Editing a nanobody against a bacterial Mut7-C protein

The target was a bacterial ubiquitin Mut7-C domain-containing protein, possibly just one domain of it. The binding site spanned a strand, a helix, the loop between them and a few nearby loop residues.

Target sequence: MPIITFNAFSFLQKKLKQKNIAYSNVTMDLAEGTCVSDLILGLGLTPGDVEVVFINGRVSSTNTIIADQDRIALVPHGTPGPYRVLLGFKNKQPDTLPRSE

Starting nanobody: EVQLVESGGGLVQPGGSLRLSCAASRFHLEVFPTYWVRQAPGKGLEWVSEIGDNSGTTKYPDSVKGRFTISRDNAKNTLYLQMNSLRPEDTAVYYCAARFEIRIRSSGDLSHTYRGQGTLVTVSS

Co-folded model of the target and the binder:
């Protein structure tokens, strides 16, 4: 049974606060085989609420299976473009970034 | 978006059998307790079976025990209800449901329930 540390940022903090759910350095017990999208739904959030997932400081897919002792952070959509580059966003292109492809 | 889609309902004679299916998308059934509930015309929701997360432990109320069998295929992310020896009182809309639970050590468990649209089972001669 994975035991993880959870953090949520920005607008996610407001959503979780409204649900009376802690959002900073929270210890959680999860069922084996839980992926990040399962966790998001278990918190009462939707996939559209979360743009970027960090697992142990690295950007990861929401389909990633959560391991014991993982540190998980959720970042919502609407993070400003310069911060998105600094945070290492991948797999998504925010509306505010220039097209450089 | 989370979706639970039931199928397999229909008209069947007393003593007959049906197998209901519930396909899940955007989450993994095996990591949450999942179950079937039913709603007979003009009545409230009645629990009819449950299968535990990962462990696969099954539970049934006395009204269906021995006749109904819940199972899960993790590779297909699909929940099943095998219904045998059907009776007219089994007539209902059957829903599959998942209870999302997360244990937070500082504040206790969170719980959310998702339910499908339902499939109608009619048992009549």
């Amino acid at each position: 049974m994975p035991i993880i540390t959870f953090n949520a940022f920005s607008f996610l903090q407001k959503k979780l606060k409204q649900k009376n759910i802690a959002y900073s350095n929270v210890t959680m017990d999860l069922a084996e085989g839980t992926c990040v999208s399962d966790l998001i739904l278990g918190l009462g959030l939707t996939p559209g609420d979360v743009e970027v997932v960090f697992i142990n400081g690295r950007v990861s897919s929401t389909n990633t299976i959560i391991a014991d002792q993982d540190r998980i952070a959720l970042v919502p959509h609407g993070t400003p473009g310069p911060y998105r580059v600094l945070l290492g966003f991948k797999n998504k292109q925010p509306d505010t970034l220039p097209r450089s492809e | 978006e989370v979706q639970l889609v039931e199928s397999g309902g229909g008209l069947v004679q007393p003593g007959g059998s049906l197998r209901l299916s519930c396909a899940a998308s955007r989450f993994h059934l095996e990591v949450f307790p999942t179950y079937w509930v039913r709603q007979a015309p003009g009545k409230g929701l009645e629990w009819v079976s449950e299968i535990g997360d990962n462990s696969g432990t099954t539970k049934y109320p006395d009204s269906v025990k021995g006749r109904f069998t819940i199972s899960r295929d993790n590779a297909k992310n699909t929940l099943y209800l095998q219904m045998n020896s059907l009776r007219p009182e089994d007539t209902a809309v059957y829903y599959c449901a998942a209870r999302f639970e997360i244990r937070i050590r500082s504040s206790g468990d969170l719980s959310h329930t998702y339910r499908g649209q339902g499939t109608l089972v009619t048992v009549s001669s």

Residues are numbered sequentially along each chain, without an antibody numbering scheme. In the starting model, the nanobody's CDR3 formed backbone hydrogen bonds with the target strand at Thr27 and Asp29 and reached across to the helix. CDR1 gathered around target Asp38, which accepted hydrogen bonds from binder His28, while CDR2 met the target loop at Glu32.

All structures and binding effects here were computed rather than measured, so they may be mistaken. Each round edited the best nanobody so far, called the parent.

1. S107Y put a large aromatic ring in CDR3, at a serine with no lasting target contact. Predicted binding was far weaker, and the variant could not be placed reliably on the target. Lost contacts did not explain this, though tyrosine may have crowded its surroundings or changed the loop's shape.

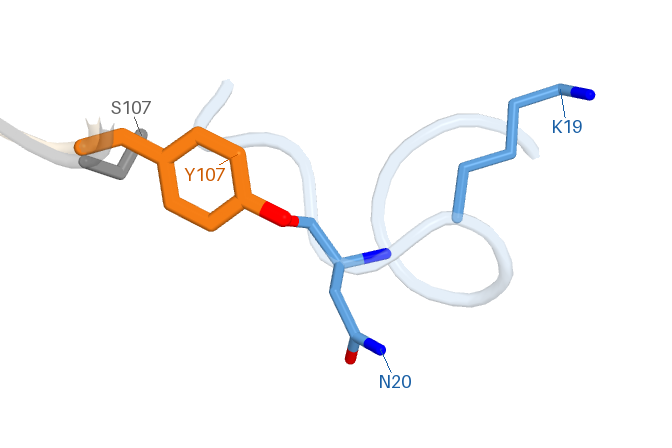
S107Y near target Lys19 and Asn20, with the old side chain in gray, the new one in orange and target residues in blue. These views use one predicted model apiece and draw its polar contacts as dashes; some don't hold up in repeat predictions, and the text doesn't count them.

2. V31N/F100W/R105S changed three interface residues. Val31 had touched target Gly33 and Asp38, Phe100 had rested on target Leu41 and Gly42, and Arg105 had formed a salt bridge with target Asp29. Predicted affinity was much lower, with no dependable binding mode. Added polarity, extra bulk and the lost charge pair were all plausible causes.

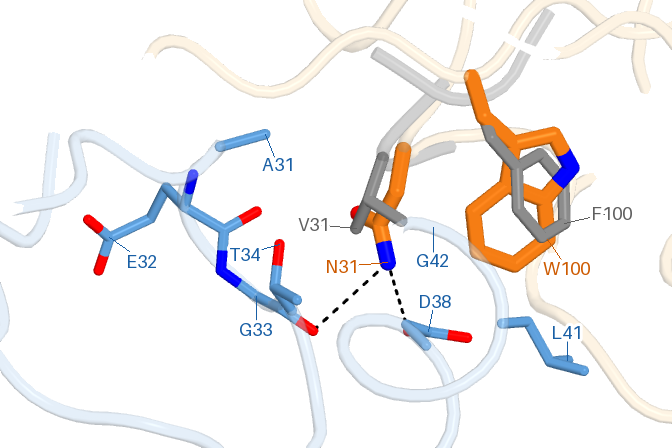
V31N and F100W, with target residues including Gly33, Asp38, Leu41 and Gly42.

3. L110P replaced a CDR3 leucine that lay against target Ile21 and Leu43. Predicted binding improved, and this variant became the parent. Pro110 kept only the Ile21 contact, but binder Val31 and Asn54 now reached target Ala31. Target Gly42 gained contact with binder Phe32 while losing its contact with Phe100 and its hydrogen bond from His112. Proline restricts the backbone, so it may have settled CDR3 in a way that seated the other loops better.

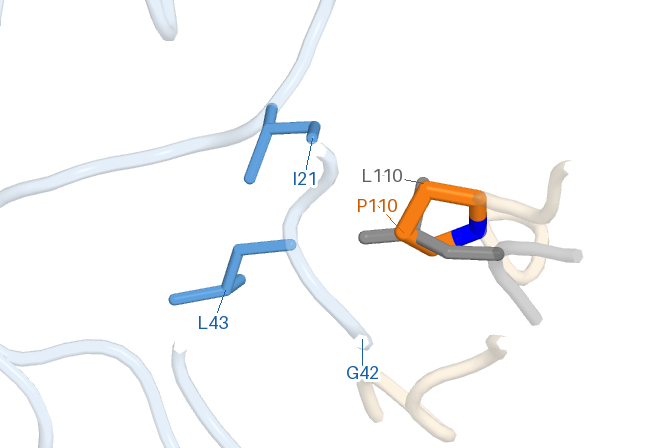
L110P beside target Ile21, Gly42 and Leu43.

4. V31K/I104L/R105S altered Val31, now against target Ala31, Thr34 and Asp38, along with two partners of the target strand: Ile104, on Val26 and Met28, and Arg105, on Thr27 and Asp29. The variant greatly underperformed its parent in silico and gave no trustworthy complex. Lysine may have been too long and charged for the valine's place, although either CDR3 edit could have contributed.

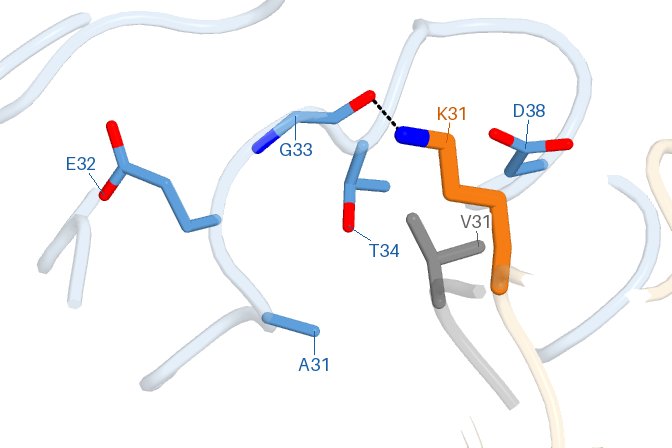
V31K with the target loop from Ala31 to Thr34, and Asp38.

5. E30R/V31S/S107Y reversed a charge in CDR1, shrank the valine facing the target loop and enlarged position 107. Neither Glu30 nor Ser107 had touched the target consistently. Predicted binding was sharply reduced, leaving the bound arrangement uncertain. S107Y had already been costly alone in the starting design, but its share here could not be separated.

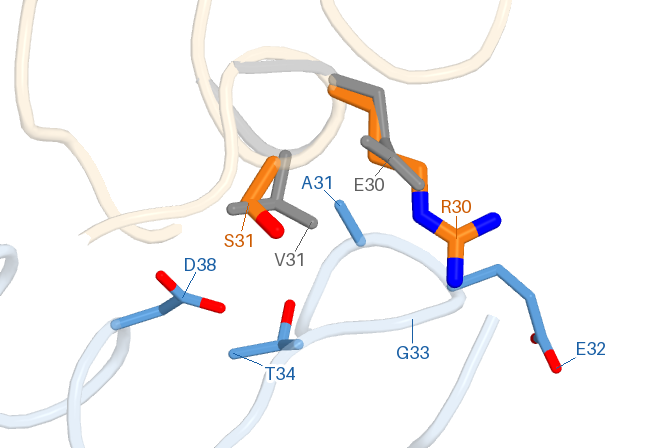
V31S and E30R laid onto the parent's pose, near target Ala31 to Thr34 and Asp38.

6. V31A/F100A/S107Q trimmed the side chains touching target Ala31, Thr34 and Asp38 (Val31) and target Leu41 (Phe100), and lengthened the noncontacting Ser107. The result was expected to be a much weaker binder. No convincing complex emerged, perhaps because two alanines offered too little nonpolar surface to cover the loop and helix.

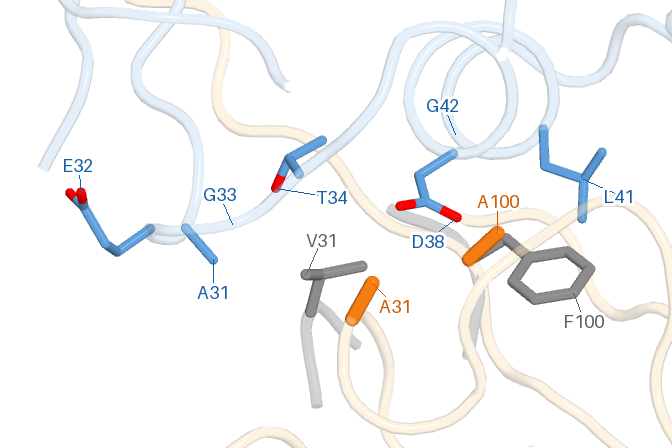
V31A and F100A, with target residues including Ala31, Thr34, Asp38 and Leu41.

7. V31S, on its own, put a small polar residue where valine had met target Ala31, Thr34 and Asp38. Predicted affinity was far lower, and the nanobody's placement became unreliable. This isolated position 31 as sensitive and suggested that valine's branched, nonpolar shape mattered where the target loop approached the helix.

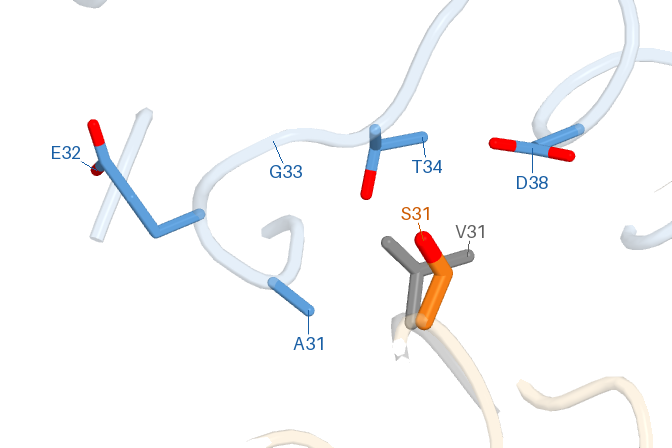
V31S facing target Ala31, Glu32, Gly33, Thr34 and Asp38.

8. I102W/P110S/H112F fell entirely within CDR3. Ile102 had nestled among target Met28, Leu30, Leu39, Gly42 and Leu43, Pro110 had touched target Ile21, and His112 had grazed target Leu41 and Gly44. Binding was predicted to be much weaker, with no clear docking arrangement. Tryptophan may have overfilled the hydrophobic patch between strand and helix, and the variant also gave up the proline from round 3.

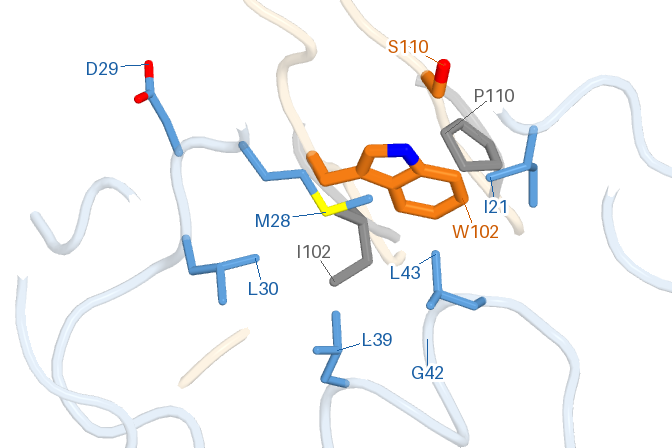
I102W and P110S, with target residues including Ile21, Met28, Leu30, Leu39 and Leu43.

9. R26L/F32G/P110E replaced an arginine that skimmed target Leu41, a phenylalanine lying on target Asp38 and Gly42, and the proline beside target Ile21. In silico, it underperformed by a wide margin, and its contacts could not be read reliably. Glycine removed a ring and glutamate put charge near a hydrophobic partner, either of which might explain the drop.

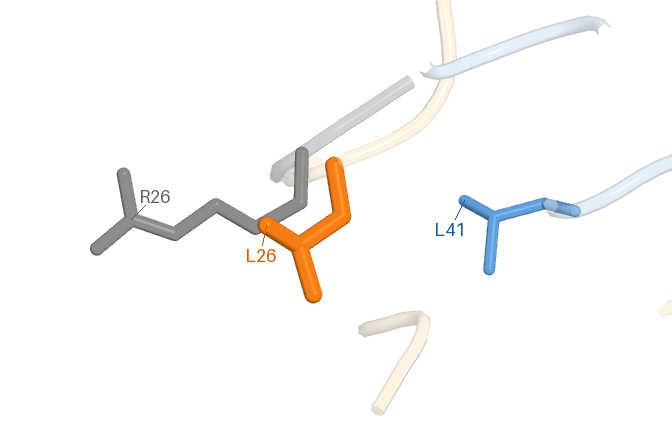
R26L beside target Leu41.

10. R103I changed a CDR3 arginine that leaned on target Asp29 and shared a backbone hydrogen bond with it. Predicted binding was greatly reduced, and no well-defined complex remained. Isoleucine can in principle make the same backbone bond, so the likelier problems were its branched shape or the loss of positive charge beside the aspartate.

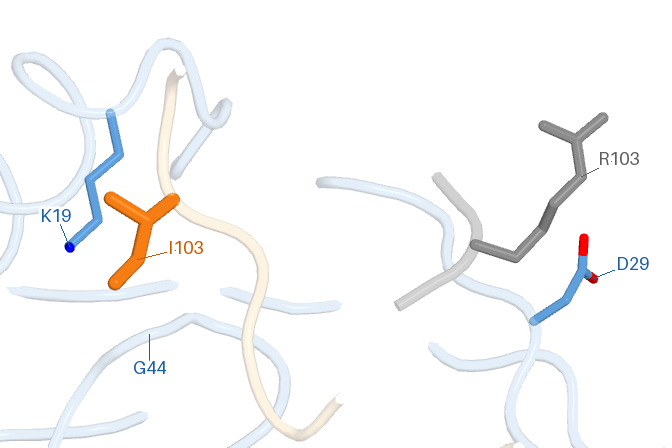
R103I laid onto the parent's pose, with target Lys19, Asp29 and Gly44.

11. F32R/I104N/R105K exchanged the ring on target Asp38 and Gly42, the isoleucine on target Val26 and Met28, and the arginine paired with target Asp29. This variant had much lower predicted affinity and no settled position on the target. Lysine preserved the charge at 105, which made the two hydrophobic-to-polar swaps the more obvious suspects, though neither was tested alone.

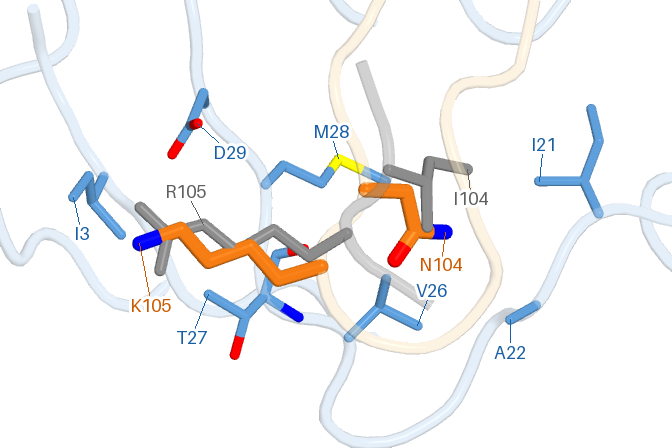
R105K and I104N, with target residues including Ile3 and the strand from Val26 to Asp29.

12. F100Y/I102P/I104E edited CDR3's hydrophobic face, where Phe100 met target Leu41, Ile102 sat between strand and helix, and Ile104 covered target Val26 and Met28. A far weaker binder was expected, and the modelled complex was uncertain. Proline could have distorted the backbone next to the strand pairing, while glutamate probably suited its nonpolar neighbors poorly.

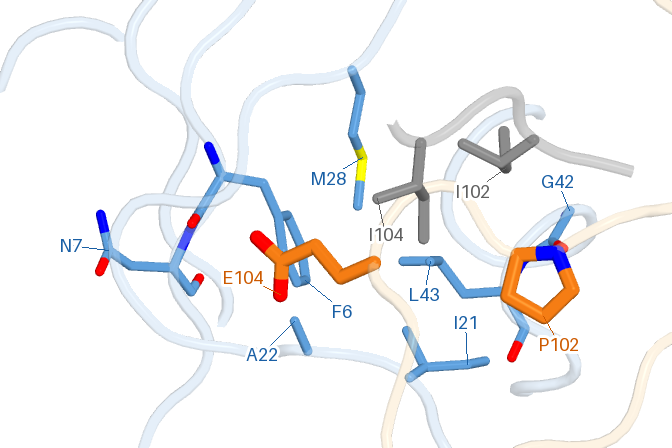
I102P and I104E laid onto the parent's pose, with target residues including Ile21, Met28, Gly42 and Leu43.

13. V31A/F100H/E101R shortened the valine at the target loop, made the ring on target Leu41 more polar, and reversed the charge of a glutamate that brushed target Gly42. Predicted binding weakened severely, with no credible pose to inspect. The result fitted the sensitivity of position 31 without clearing the other two edits.

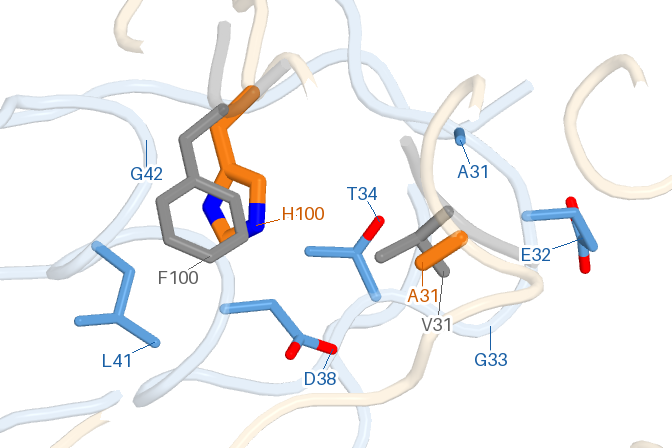
V31A and F100H, with target residues including Ala31, Asp38, Leu41 and Gly42.

14. D53R/R103K/G108P combined CDR2 and CDR3 edits. Asp53 had only grazed target Ala31, Arg103 had lain against target Asp29, and Gly108 had no regular partner. The variant outperformed the parent in silico and took its place. Arg53 made fuller contact with Ala31, Lys103 kept the backbone bond to Asp29 without arginine's packing, and Pro108 lightly touched target Asn20. Added positive charge may have suited this acidic site, or proline may have steadied CDR3, but no single edit could be credited.

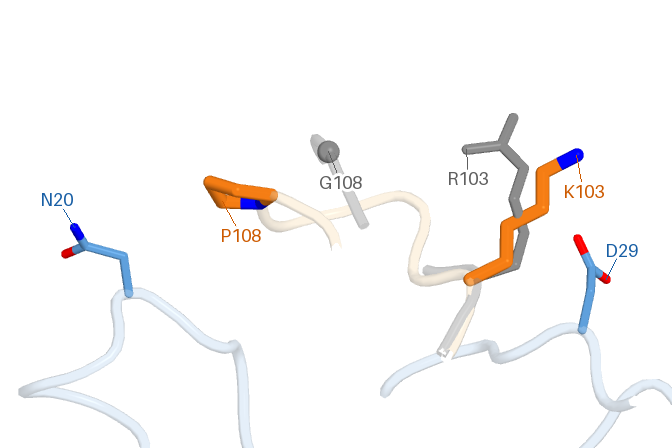
R103K and G108P with target Asn20 and Asp29.

15. T57Y introduced an aromatic ring at a CDR2 position with no persistent target contact. Predicted binding was essentially unchanged, and the parent was retained. Tyr57 found no partner either, probably because it lay outside the interface.

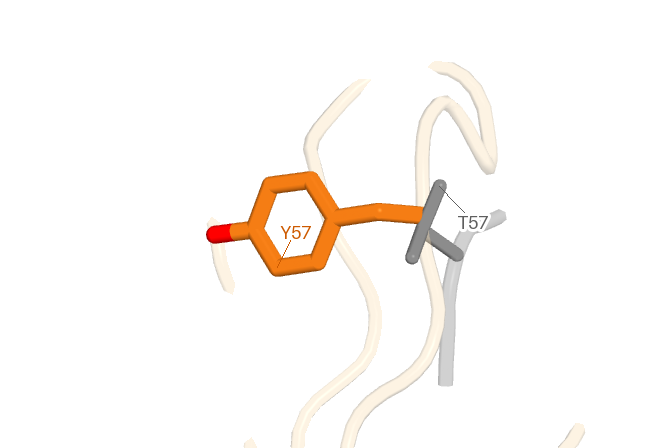
T57Y, with no target residue close enough to be drawn.

16. V31S was tried in the current parent, where the valine touched target Ala31, Gly33, Thr34 and Asp38. Predicted affinity was again much lower. This time the contacts could be read: Ser31 hydrogen-bonded to Thr34 and stayed against Asp38, but lost Ala31 and Gly33. The new hydrogen bond apparently did not repay the loss of valine's snug fit.

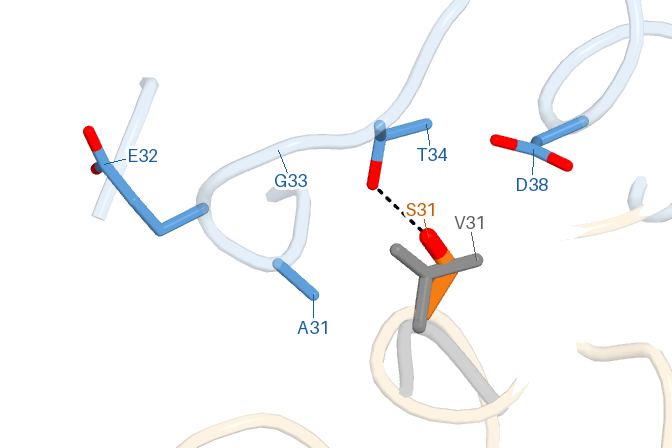
V31S alongside target Ala31 to Thr34 and Asp38.

17. N54F replaced a CDR2 asparagine that contacted target Ala31 and Glu32 and hydrogen-bonded to the Glu32 backbone. Predicted binding was heavily reduced. Phe54 still touched Glu32, but the hydrogen bond and Ala31 contact were gone, and binder Val31 lost target Ala31 and Gly33. The ring seemed both to remove a polar anchor and to disturb the neighboring CDR1.

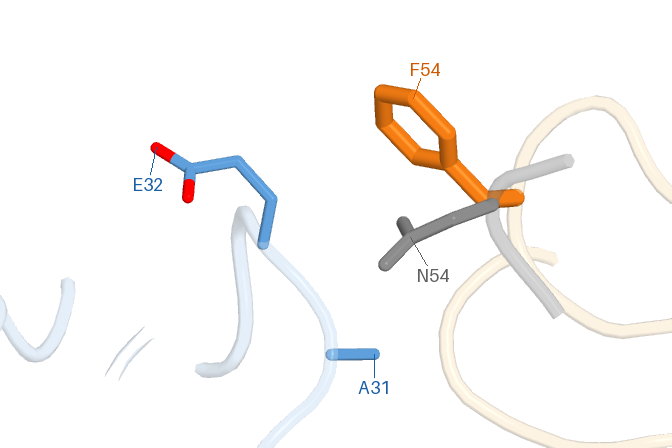
N54F beside target Ala31 and Glu32.

The best design came from round 14 and carried D53R/R103K/G108P/L110P. Its predicted binding was far stronger than that of the starting nanobody, and its interface was modelled with confidence.

Final nanobody: EVQLVESGGGLVQPGGSLRLSCAASRFHLEVFPTYWVRQAPGKGLEWVSEIGRNSGTTKYPDSVKGRFTISRDNAKNTLYLQMNSLRPEDTAVYYCAARFEIKIRSSPDPSHTYRGQGTLVTVSS

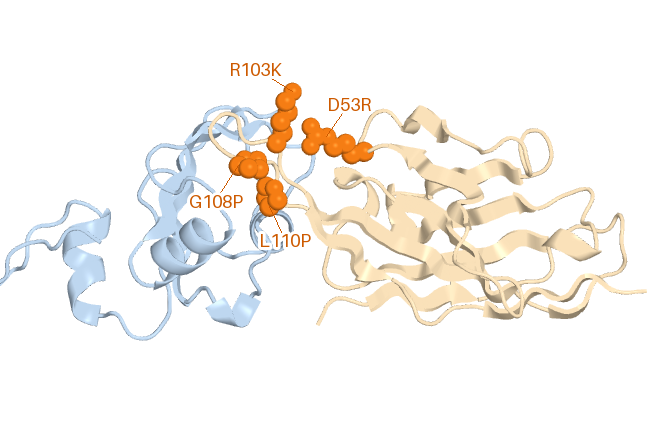
The final complex, with the target in pale blue, the nanobody in pale orange and the side chains that differ from the start as orange spheres.

At the target's loop and helix, the predictions favored a compact, nonpolar valine at binder position 31 and a hydrogen-bonding asparagine at 54, both supported by single edits. Nearby, binder His28 hydrogen-bonded to target Asp38, Phe32 lay over target Asp38 and Gly42, and Val2, Phe27 and Phe100 surrounded target Leu41.

Along the strand, they favored aliphatic Ile102 and Ile104 around target Met28, although the evidence came only from contacts and combined edits. Between these two, binder position 103 paired with the backbone of target Asp29 and appeared to prefer a long, positive side chain. Binder Arg105's early salt bridge was not among the final contacts, so its importance remained unclear. Proline was favored over leucine at 110, beside target Ile21, while Arg53, Lys103 and Pro108 were supported only as a group.

The predictions argued against serine at 31, phenylalanine at 54, isoleucine at 103 and tyrosine at 107, the last despite that position having no steady contact to lose. More tentatively, they discouraged shrinking, enlarging or adding polarity to the hydrophobic residues that covered the target's strand and helix.